A glutamine at the end of a helix, just where the chain turns into a loop, marks this site on the PRD domain protein from Anaerotruncus colihominis. The binder is a nanobody of 120 residues.

Target sequence: MTTLDRVKNVEEKMELTPELSASVEKHVPALLEDLEREGVAFDENSGIGFISHAINLVKRLESGEKVNDLGEDVLSQLEKDALNASRKVLEPIEKAYGITLDHSELALVTIHVQAAMMKMKKA

Starting nanobody: QVQLQESGGGLVQAGGSLRLSCAASGSDFIILGAGWYRQAPGKEREQVAGIRGLDNTNYADSVKGRFTISRDNDTVYLQMNSLKPEDTAVYYCAARIFELGDKFILRRYWGQGTQVTVSS

Co-folded model of the target and the binder:
């Protein structure tokens, strides 16, 4: 099953407009592939959760909507390697939209990445 | 909503061992960090062990070398070895949990507590 196929399976449950689906399919598979290059793999369940989050991230970028503020200290509570991987893989989507994601968006991506890294260490 | 439930407490002789577990249950959550706390009668609650991520641990001086905190994705453990009568207390699990529902909420949860009694 390809990365794009994994993304499409999640999209089918979300009823996205064709325009939003095009943006999702441009950015979300690339995000997953970049994470794989950083050594981060998601299992079936965690992958569904991350892809759903990433689709909603693209949706927020398209609409200008923001997530709730998680507080400035949230990043200091995250594992450094998860945070570094997240910053790196988010650069292309930041450039595509001409923005820098705030600390709450960065933290949300990092929490999923960190959870995946923890599962890999225990496997 | 997330709930924490402790288990593994009980009565043990001095020098013995106990293993406490703290199971988190609920829909879509990630445990960011956790700790074990204890409170003896007439005393203030104190942290005995903490963990951030998978392996960033810390311990109170009174338990260092005897207690080991560990975790998996949804459960936090406290291995207690070489127990002393002064370890007698109610032990509480606490965790910082990120809920992934309609809103993203980072919240601290407490368990109900489990009694540990160490007889001489």
């Amino acid at each position: 099953m390809t990365t794009l196929d994994r993304v499409k399976n999640v999209e089918e449950k979300m009823e996205l407009t064709p325009e939003l689906s095009a943006s999702v399919e441009k950015h979300v598979p690339a995000l997953l592939e970049d994470l794989e290059r950083e050594g981060v793999a998601f299992d079936e369940n965690s992958g569904i959760g991350f892809i759903s989050h990433a689709i909603n991230l693209v949706k927020r970028l398209e609409s200008g909507e923001k997530v709730n503020d998680l507080g400035e200290d949230v990043l200091s509570q995250l594992e450094k390697d998860a945070l570094n991987a997240s910053r790196k893989v988010l650069e292309p989507i930041e450039k595509a939209y001409g923005i820098t994601l705030d600390h709450s968006e960065l933290a949300l991506v990092t929490i999923h990445v960190q959870a995946a890294m923890m599962k890999m260490k225990k496997a | 909503q997330v709930q924490l439930q402790e288990s593994g407490g009980g009565l043990v002789q001095a020098g013995g061992s106990l293993r406490l577990s703290c199971a988190a249950s609920g829909s879509d959550f990630i445990i960011l960090g956790a700790g074990w706390y204890r409170q003896a009668p007439g005393k203030e609650r104190e942290q005995v062990a903490g963990i951030r991520g998978l392996d960033n641990t810390n311990y109170a001086d009174s338990v260092k070398g005897r207690f080991t905190i560990s975790r998996d994705n949804d459960t936090v453990y406290l291995q207690m070895n070489s127990l002393k009568p002064e370890d007698t207390a109610v032990y509480y699990c606490a965790a910082r949990i990120f809920e992934l529902g309609d809103k993203f909420i980072l919240r601290r949860y407490w368990g109900q507590g489990t009694q540990v009694t160490v007889s001489s």

Both chains are numbered sequentially, so nanobody positions follow no antibody scheme. All structures and effects on binding here are computed, and none has been measured. Each design applies its swaps to the best one so far, called the working design. At first this is the starting nanobody, which has no reliable modelled placement on the target.

## Design 1: D55R

This swap reverses the charge of the binder's Asp55 in CDR2, whose contacts are unknown. The binder with D55R is predicted to roughly match the working design. It still has no settled placement, so there is no interface to interpret, and the swap is set aside.

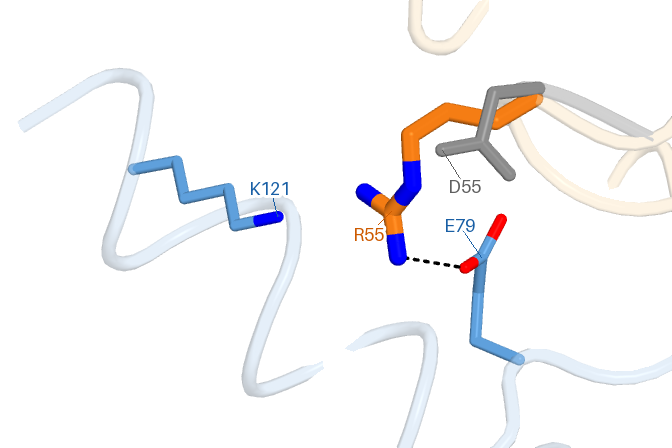
D55R near target Glu79 and Lys121, with the old binder laid onto the new pose, the old side chain in gray, the new one in orange and target residues in blue. Only one of the repeated predictions is pictured each time, with dashes for its possible hydrogen bonds; the discussion ignores those that don't recur across predictions.

## Design 2: I30Q, R52S and G53K

The binder's Ile30 in CDR1 becomes glutamine, while Arg52 and Gly53 in CDR2 become serine and lysine. None has an assignable target partner. The variant is predicted to bind the target worse. Its placement is also uncertain, so contacts cannot explain the decline, and all three swaps are dropped.

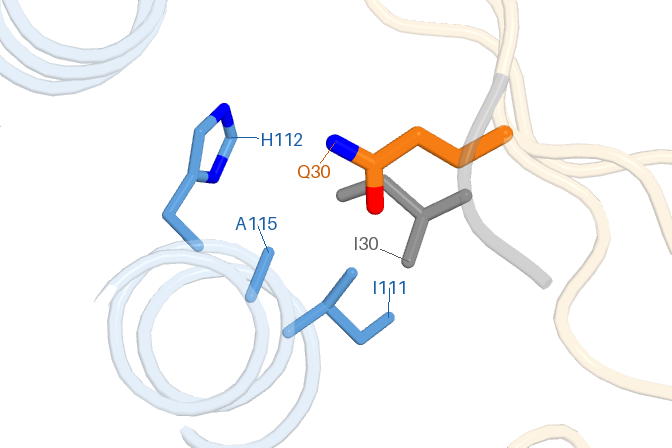
I30Q beside target Ile111, His112 and Ala115.

## Design 3: L54Y, F98I and F104Y

Tyrosine replaces the binder's Leu54 in CDR2 and Phe104 in CDR3, and isoleucine replaces Phe98, also in CDR3. The old contacts are again unknown. It seems that these swaps, placed in the working design, are favorable to predicted binding.

The nanobody now takes a definite position. Its Tyr54 makes a backbone hydrogen bond with target Glu79 and rests against Glu79, Met118 and Lys121. Binder Ile98 meets target Leu108 and Ile111. Binder Tyr104 hydrogen-bonds to target His53, lies against His53, Val67 and Leu108, and has a backbone hydrogen bond with Asn68. Nonpolar contact combined with a new hydroxyl bond plausibly helps, though no single swap can be credited. All three carry forward.

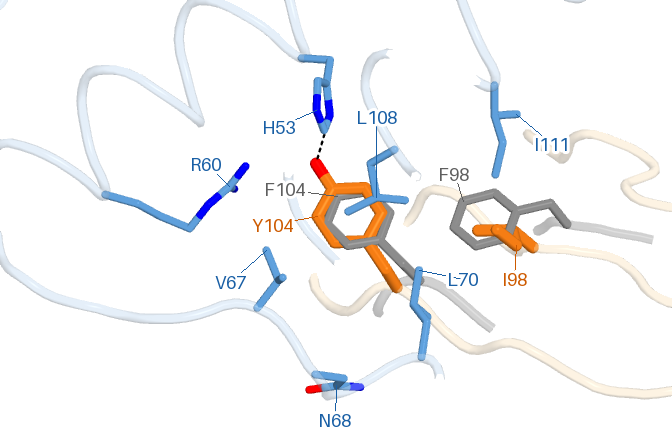
F104Y and F98I among target His53, Arg60, Val67, Asn68, Leu70, Leu108 and Ile111.

## Design 4: Y54L and L106W

Binder Tyr54, which touches target Glu79, Met118 and Lys121, returns to leucine. Leu106 in CDR3, which only grazes target Leu70, becomes tryptophan. Per the model, binding moves neither up nor down to any clear degree.

Leu54 keeps only the Lys121 contact, while Trp106 reaches target Asp73, Val74 and Gln77. Binder Tyr104 also loses its close fit with target His53 and Val67. The gains and losses may cancel, and neither swap is kept.

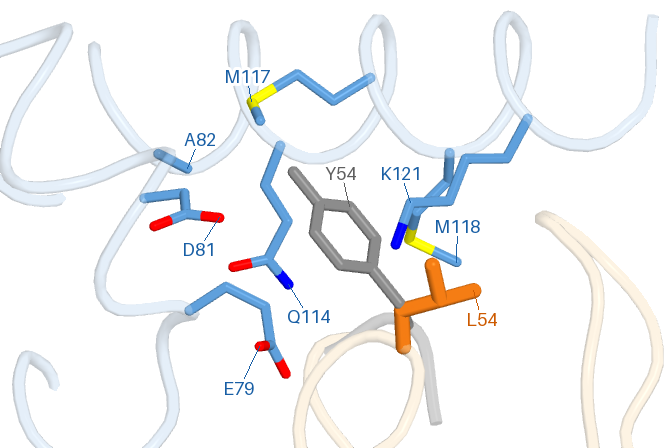
Y54L with nearby target residues including Glu79, Met118 and Lys121.

## Design 5: Y54L and R96A

The same swap of binder Tyr54, next to target Glu79, Met118 and Lys121, now comes with alanine in place of CDR3's Arg96, which brushes target Gln77. The pair shifts predicted binding very unfavorably, and the nanobody no longer has a dependable placement.

Losing the tyrosine's contacts without Trp106 to compensate may contribute, as may a change in CDR3's shape. Arg96's faint contact does not explain so large a fall. Both swaps are discarded.

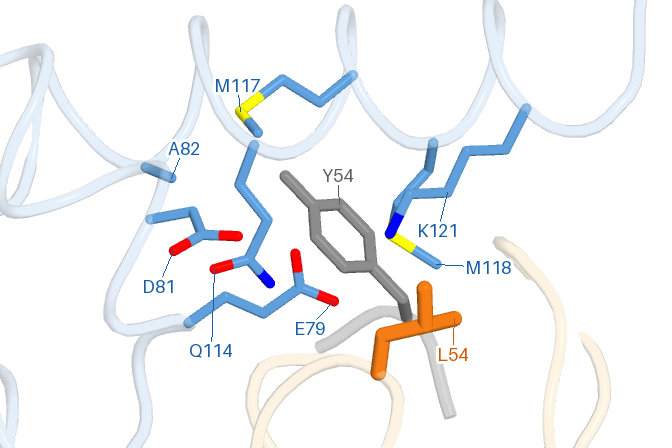
Y54L shown against target Glu79, Gln114, Met118, Lys121 and their neighbors.

## Design 6: D55R

In the working design, binder Asp55 now lies at the very edge of contact with target Glu79, and it again becomes arginine. The binder with D55R is predicted to outbind the working design.

Arg55 forms salt bridges with target Glu79 and Asp81, lies along Glu79 and makes a backbone hydrogen bond with it. Offering these acids a positive charge in place of a negative one probably outweighs the nearness of target Lys121. Binder Tyr54 trades Glu79 and Lys121 packing for target Ala115, and framework Arg71 leaves target Met118. The swap is kept. Since it made no clear difference in design 1, its value seems to depend on the loop already being positioned.

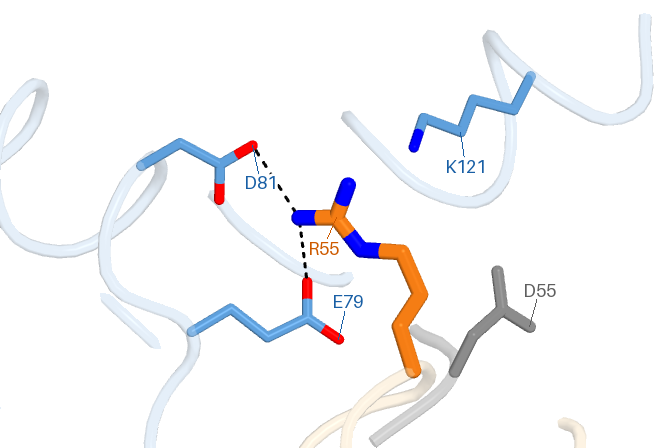
D55R with target Glu79, Asp81 and Lys121.

## Design 7: I105L

Binder Ile105 in CDR3, in glancing contact with target Asn68, becomes its isomer leucine. The I105L variant is expected to bind the target about as well. Leu105 is just as marginal a neighbor of Asn68, so the branching probably matters little. Isoleucine stays.

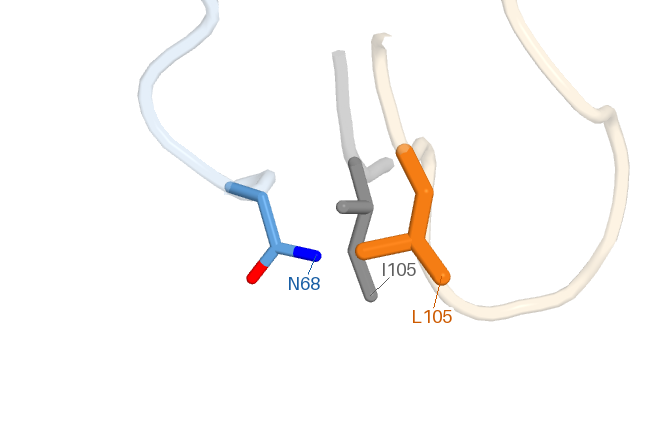
I105L next to target Asn68.

## Design 8: I30Y and R52K

Binder Ile30, which leans on target Ile111, becomes tyrosine. Binder Arg52, which hydrogen-bonds to the backbone of target Ser76 and lies against Gln77, becomes lysine. Together the swaps appear favorable to modelled binding.

Tyr30 keeps the Ile111 contact, and Lys52 keeps Gln77 but gives up the Ser76 bond. Binder Tyr54 shifts from target Ala115 back to Glu79. These contacts do not clearly account for the gain, and the swaps' effects cannot be separated. Both join the working design.

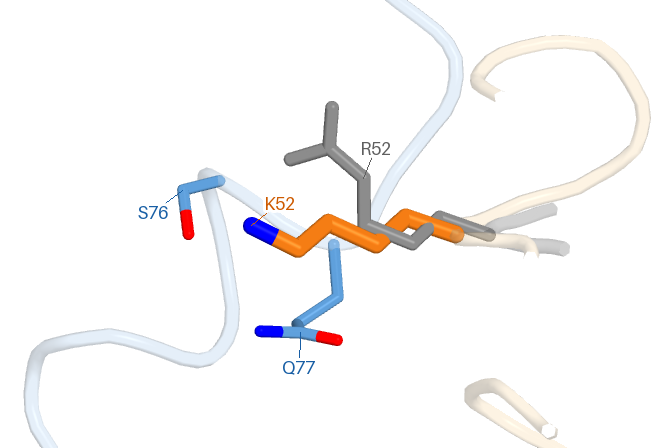
R52K beside target Ser76 and Gln77.

## Design 9: Y30I, R55F and I98R

Binder Tyr30 and Ile98, both touching target Ile111, become isoleucine and arginine. Binder Arg55, paired with target Glu79 and Asp81, becomes phenylalanine. Per the model, binding moves sharply downward.

No trustworthy placement remains. Phenylalanine cannot form the salt bridges, and Arg98 would bring a charge to a nonpolar patch. Either could be costly, but this design isolates neither, and none of its swaps is retained.

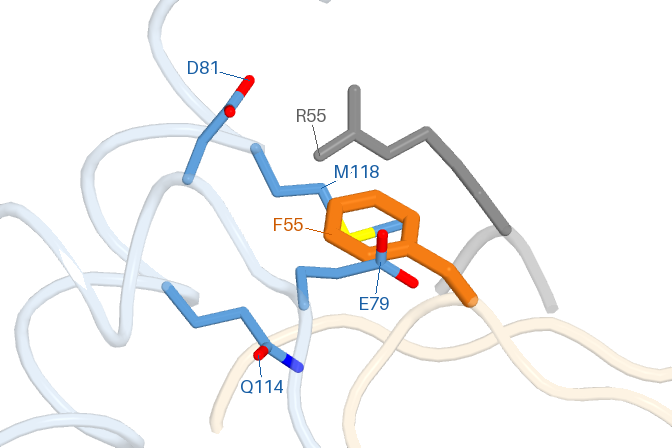
R55F with target Glu79, Asp81, Gln114 and Met118.

## Design 10: R55L

Binder Arg55, with its salt bridges to target Glu79 and Asp81, is swapped alone for leucine. R55L unfavorably shifts predicted binding to the target.

Leu55 preserves both the backbone hydrogen bond and the packing with Glu79, but the salt bridges are gone. This points to charge as the likely source of arginine's advantage. Arg55 remains.

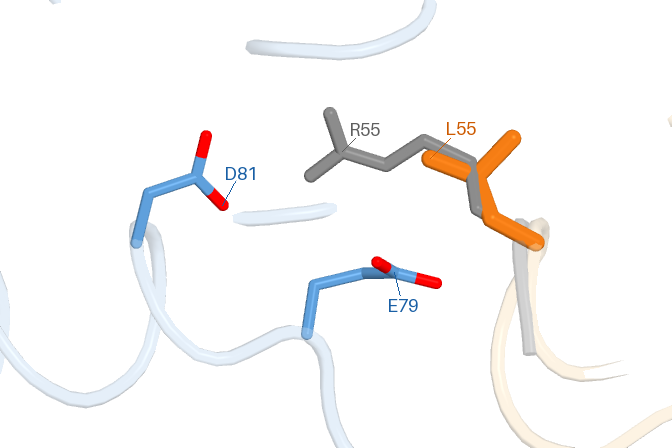
R55L facing target Glu79 and Asp81.

## Design 11: R96K

Binder Arg96, which by now forms a salt bridge with target Asp73, becomes lysine. The binder with R96K about matches the working design in predicted binding. The shorter Lys96 loses the bridge and only skims target Gln77, suggesting that this ion pair adds little. The swap is not adopted.

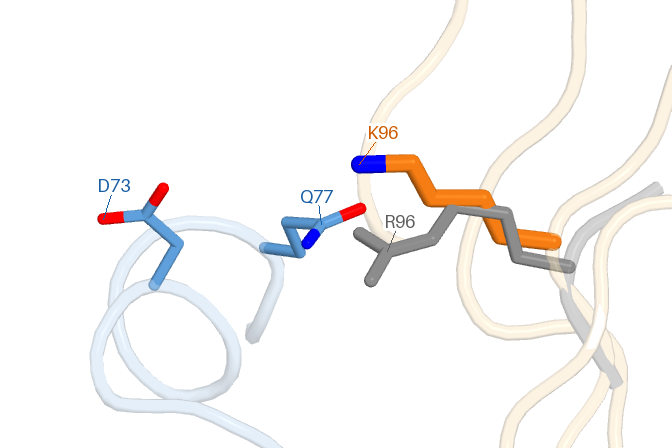
R96K near target Asp73 and Gln77.

## Design 12: R96F

The same binder Arg96, still paired with target Asp73, becomes an uncharged phenylalanine. The R96F variant is computed to bind the target about as well.

The ring settles against target Gln77. Elsewhere, binder Tyr30 gains target Ala115 and binder Leu32 loses target Val74. Position 96 apparently does not need a positive charge, and the working design is unchanged.

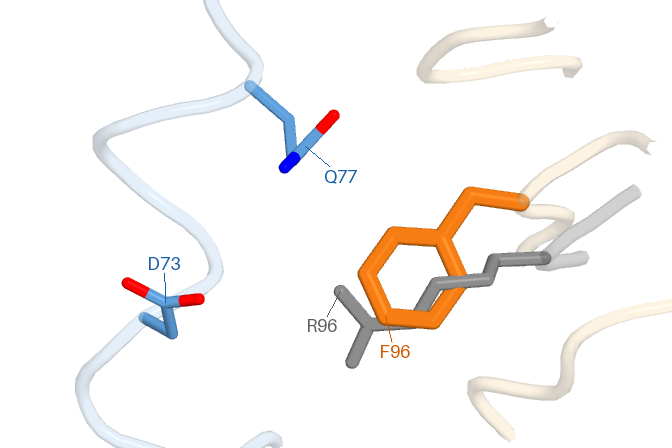
R96F near target Asp73 and Gln77.

## Design 13: G33S

Binder Gly33 in CDR1, which has no consistent contact with the target, becomes serine. It seems that G33S is favorable to predicted binding.

Ser33 hydrogen-bonds to target Gln77, the glutamine at the helix end. A small polar side chain probably fits here because it adds a bond without displacing its neighbors. The swap carries forward.

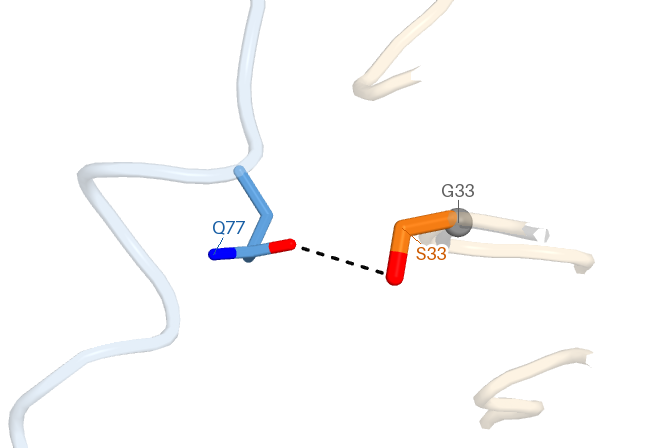
G33S with target Gln77.

## Design 14: G53R

Binder Gly53, whose backbone hydrogen-bonds to the backbone of target Gln77, becomes arginine. Modelled binding moves steeply downward relative to the working design.

Arg53 bonds to the backbone of target Ser76 and Leu78 and lies across Gln77, Leu78 and Glu79. However, the original backbone bond disappears. Binder Lys52 also loses target Gln77, binder Tyr54 loses target Gln114, and binder Arg55 loses its backbone bond with Glu79. Glycine likely lets the two main chains approach closely, and a bulky side chain disrupts that fit despite making contacts of its own. Gly53 stays.

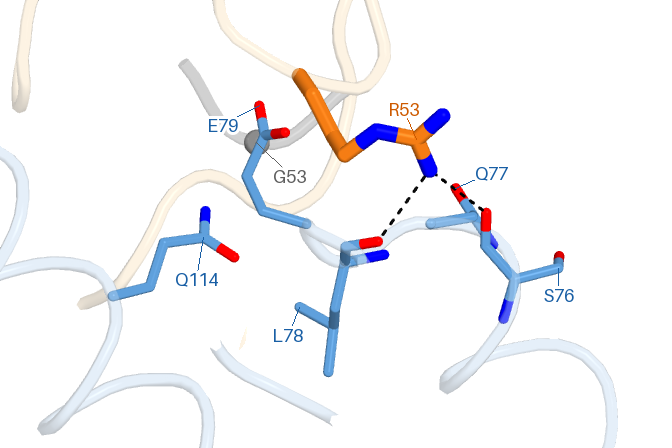
G53R among target Ser76, Gln77, Leu78, Glu79 and Gln114.

## Design 15: Y30K, Y54A and R96N

Binder Tyr30, now touching target Ile111 and hydrogen-bonding to Gln114, becomes lysine. Binder Tyr54, which has a backbone bond with target Glu79 and covers Gln114, Ala115 and Met118, becomes alanine. Binder Arg96, the partner of target Asp73, becomes asparagine. The combination favorably shifts predicted binding.

Lys30 lies along target Ile111 and Ala115, Ala54 retains the backbone bond while touching Glu79 and Met118, and Asn96 scarcely reaches Gln77. Binder Leu32 gains target Leu78. In the framework, Arg71 regains target Met118 and Asp72 forms a salt bridge with target Lys122. Binder Ile98 and Leu106 lose target Ile111 and Leu70, respectively. Removing bulky rings may let the framework sit closer to the target helix, though the credit belongs to the set. All three swaps are kept.

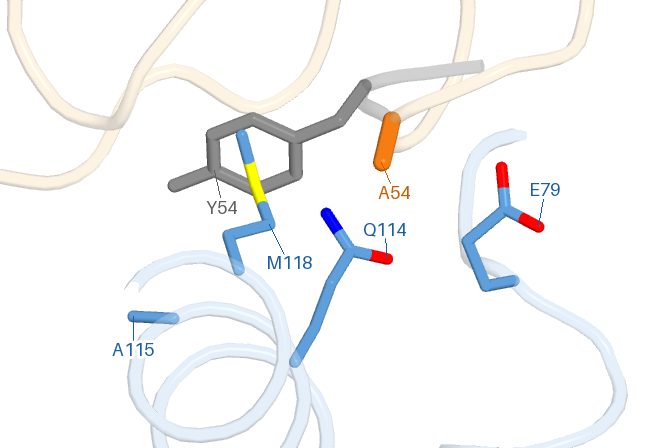
Y54A with target Glu79, Gln114, Ala115 and Met118.

## Design 16: Y104T

Threonine replaces binder Tyr104, which hydrogen-bonds to target His53 and Arg60, nestles against His53, Val67 and Leu108, and has a backbone bond with Asn68. The binder with Y104T is predicted to be roughly level with the working design.

Thr104 keeps the Asn68 bond and touches target Leu70 and Leu108, while binder Ile98 recovers target Ile111. This nonpolar contact may make up for the lost ring and hydrogen bonds. The working design keeps tyrosine.

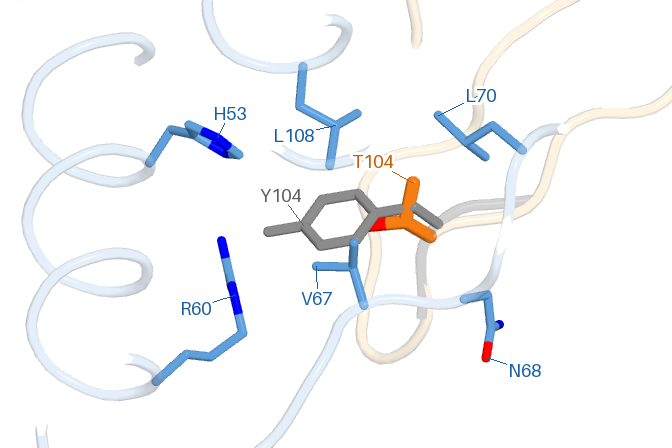
Y104T among target His53, Arg60, Val67, Asn68, Leu70 and Leu108.

## Design 17: L32M

Binder Leu32 in CDR1, tucked among target Val74, Gln77, Leu78 and Ile111, becomes methionine. The L32M variant is predicted to bind the target worse.

Met32 keeps those neighbors except Val74. Binder Ile98 gains target Leu108, but binder Lys52 and Leu100 part from target Gln77 and His112, and binder Tyr104 loses its bond to target Arg60. Branched leucine probably fills this hollow better than a flexible, linear chain does. The swap is dropped.

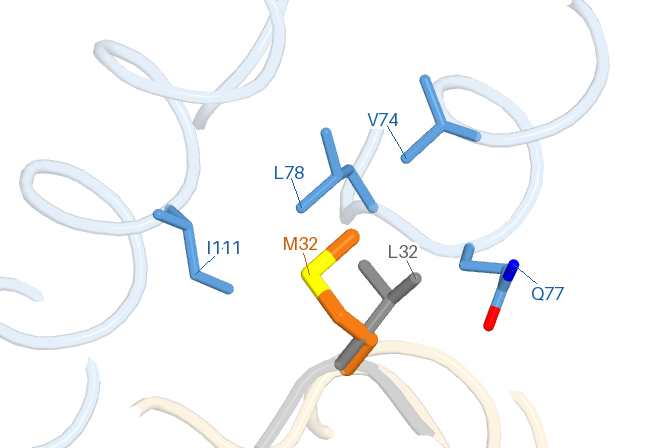
L32M surrounded by target Val74, Gln77, Leu78 and Ile111.

## The final design

Design 15 is the best overall, with a confidently modelled interface and far better predicted binding than the start. Relative to the starting nanobody it carries I30K, G33S, R52K, L54A, D55R, R96N, F98I and F104Y.

Final sequence: QVQLQESGGGLVQAGGSLRLSCAASGSDFKILSAGWYRQAPGKEREQVAGIKGARNTNYADSVKGRFTISRDNDTVYLQMNSLKPEDTAVYYCAANIIELGDKYILRRYWGQGTQVTVSS

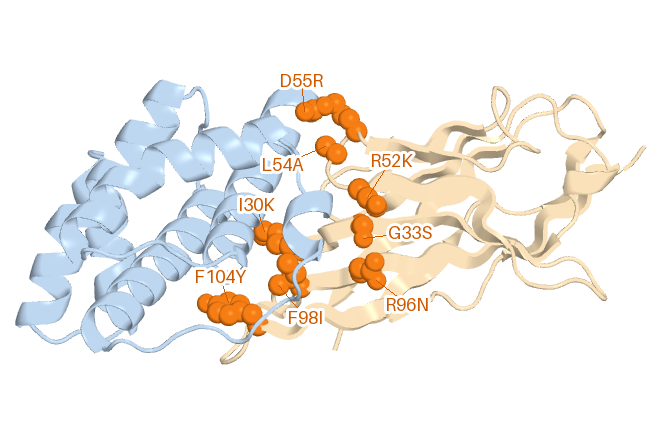
The whole final complex, with the target in pale blue, the binder in pale orange and side chains that differ from the start as orange spheres.

## What this target wants

The predictions favor a binder that fits closely around target Gln77 and the loop after it. On the binder, that means leucine at 32 for the mostly nonpolar hollow, serine at 33 to bond with Gln77, glycine at 53 for backbone pairing, and arginine at 55 for the target acids Glu79 and Asp81.

Binder Lys30, Ala54, Leu100 and framework residues 71 to 73 extend the interface along the target helix from Ile111 to Lys122, although Lys30 and Ala54 are favored only as a set with Asn96. Binder position 104 holds a backbone bond with target Asn68 as either tyrosine or threonine. Position 96 accepts several chemistries, and 105 takes leucine as readily as isoleucine.

The predictions argue against bulk at binder position 53, loss of the positive charge at 55 and methionine at 32. Arginine at 98, and alanine at 96 paired with leucine at 54, also call for caution, though they appear only in designs with several swaps.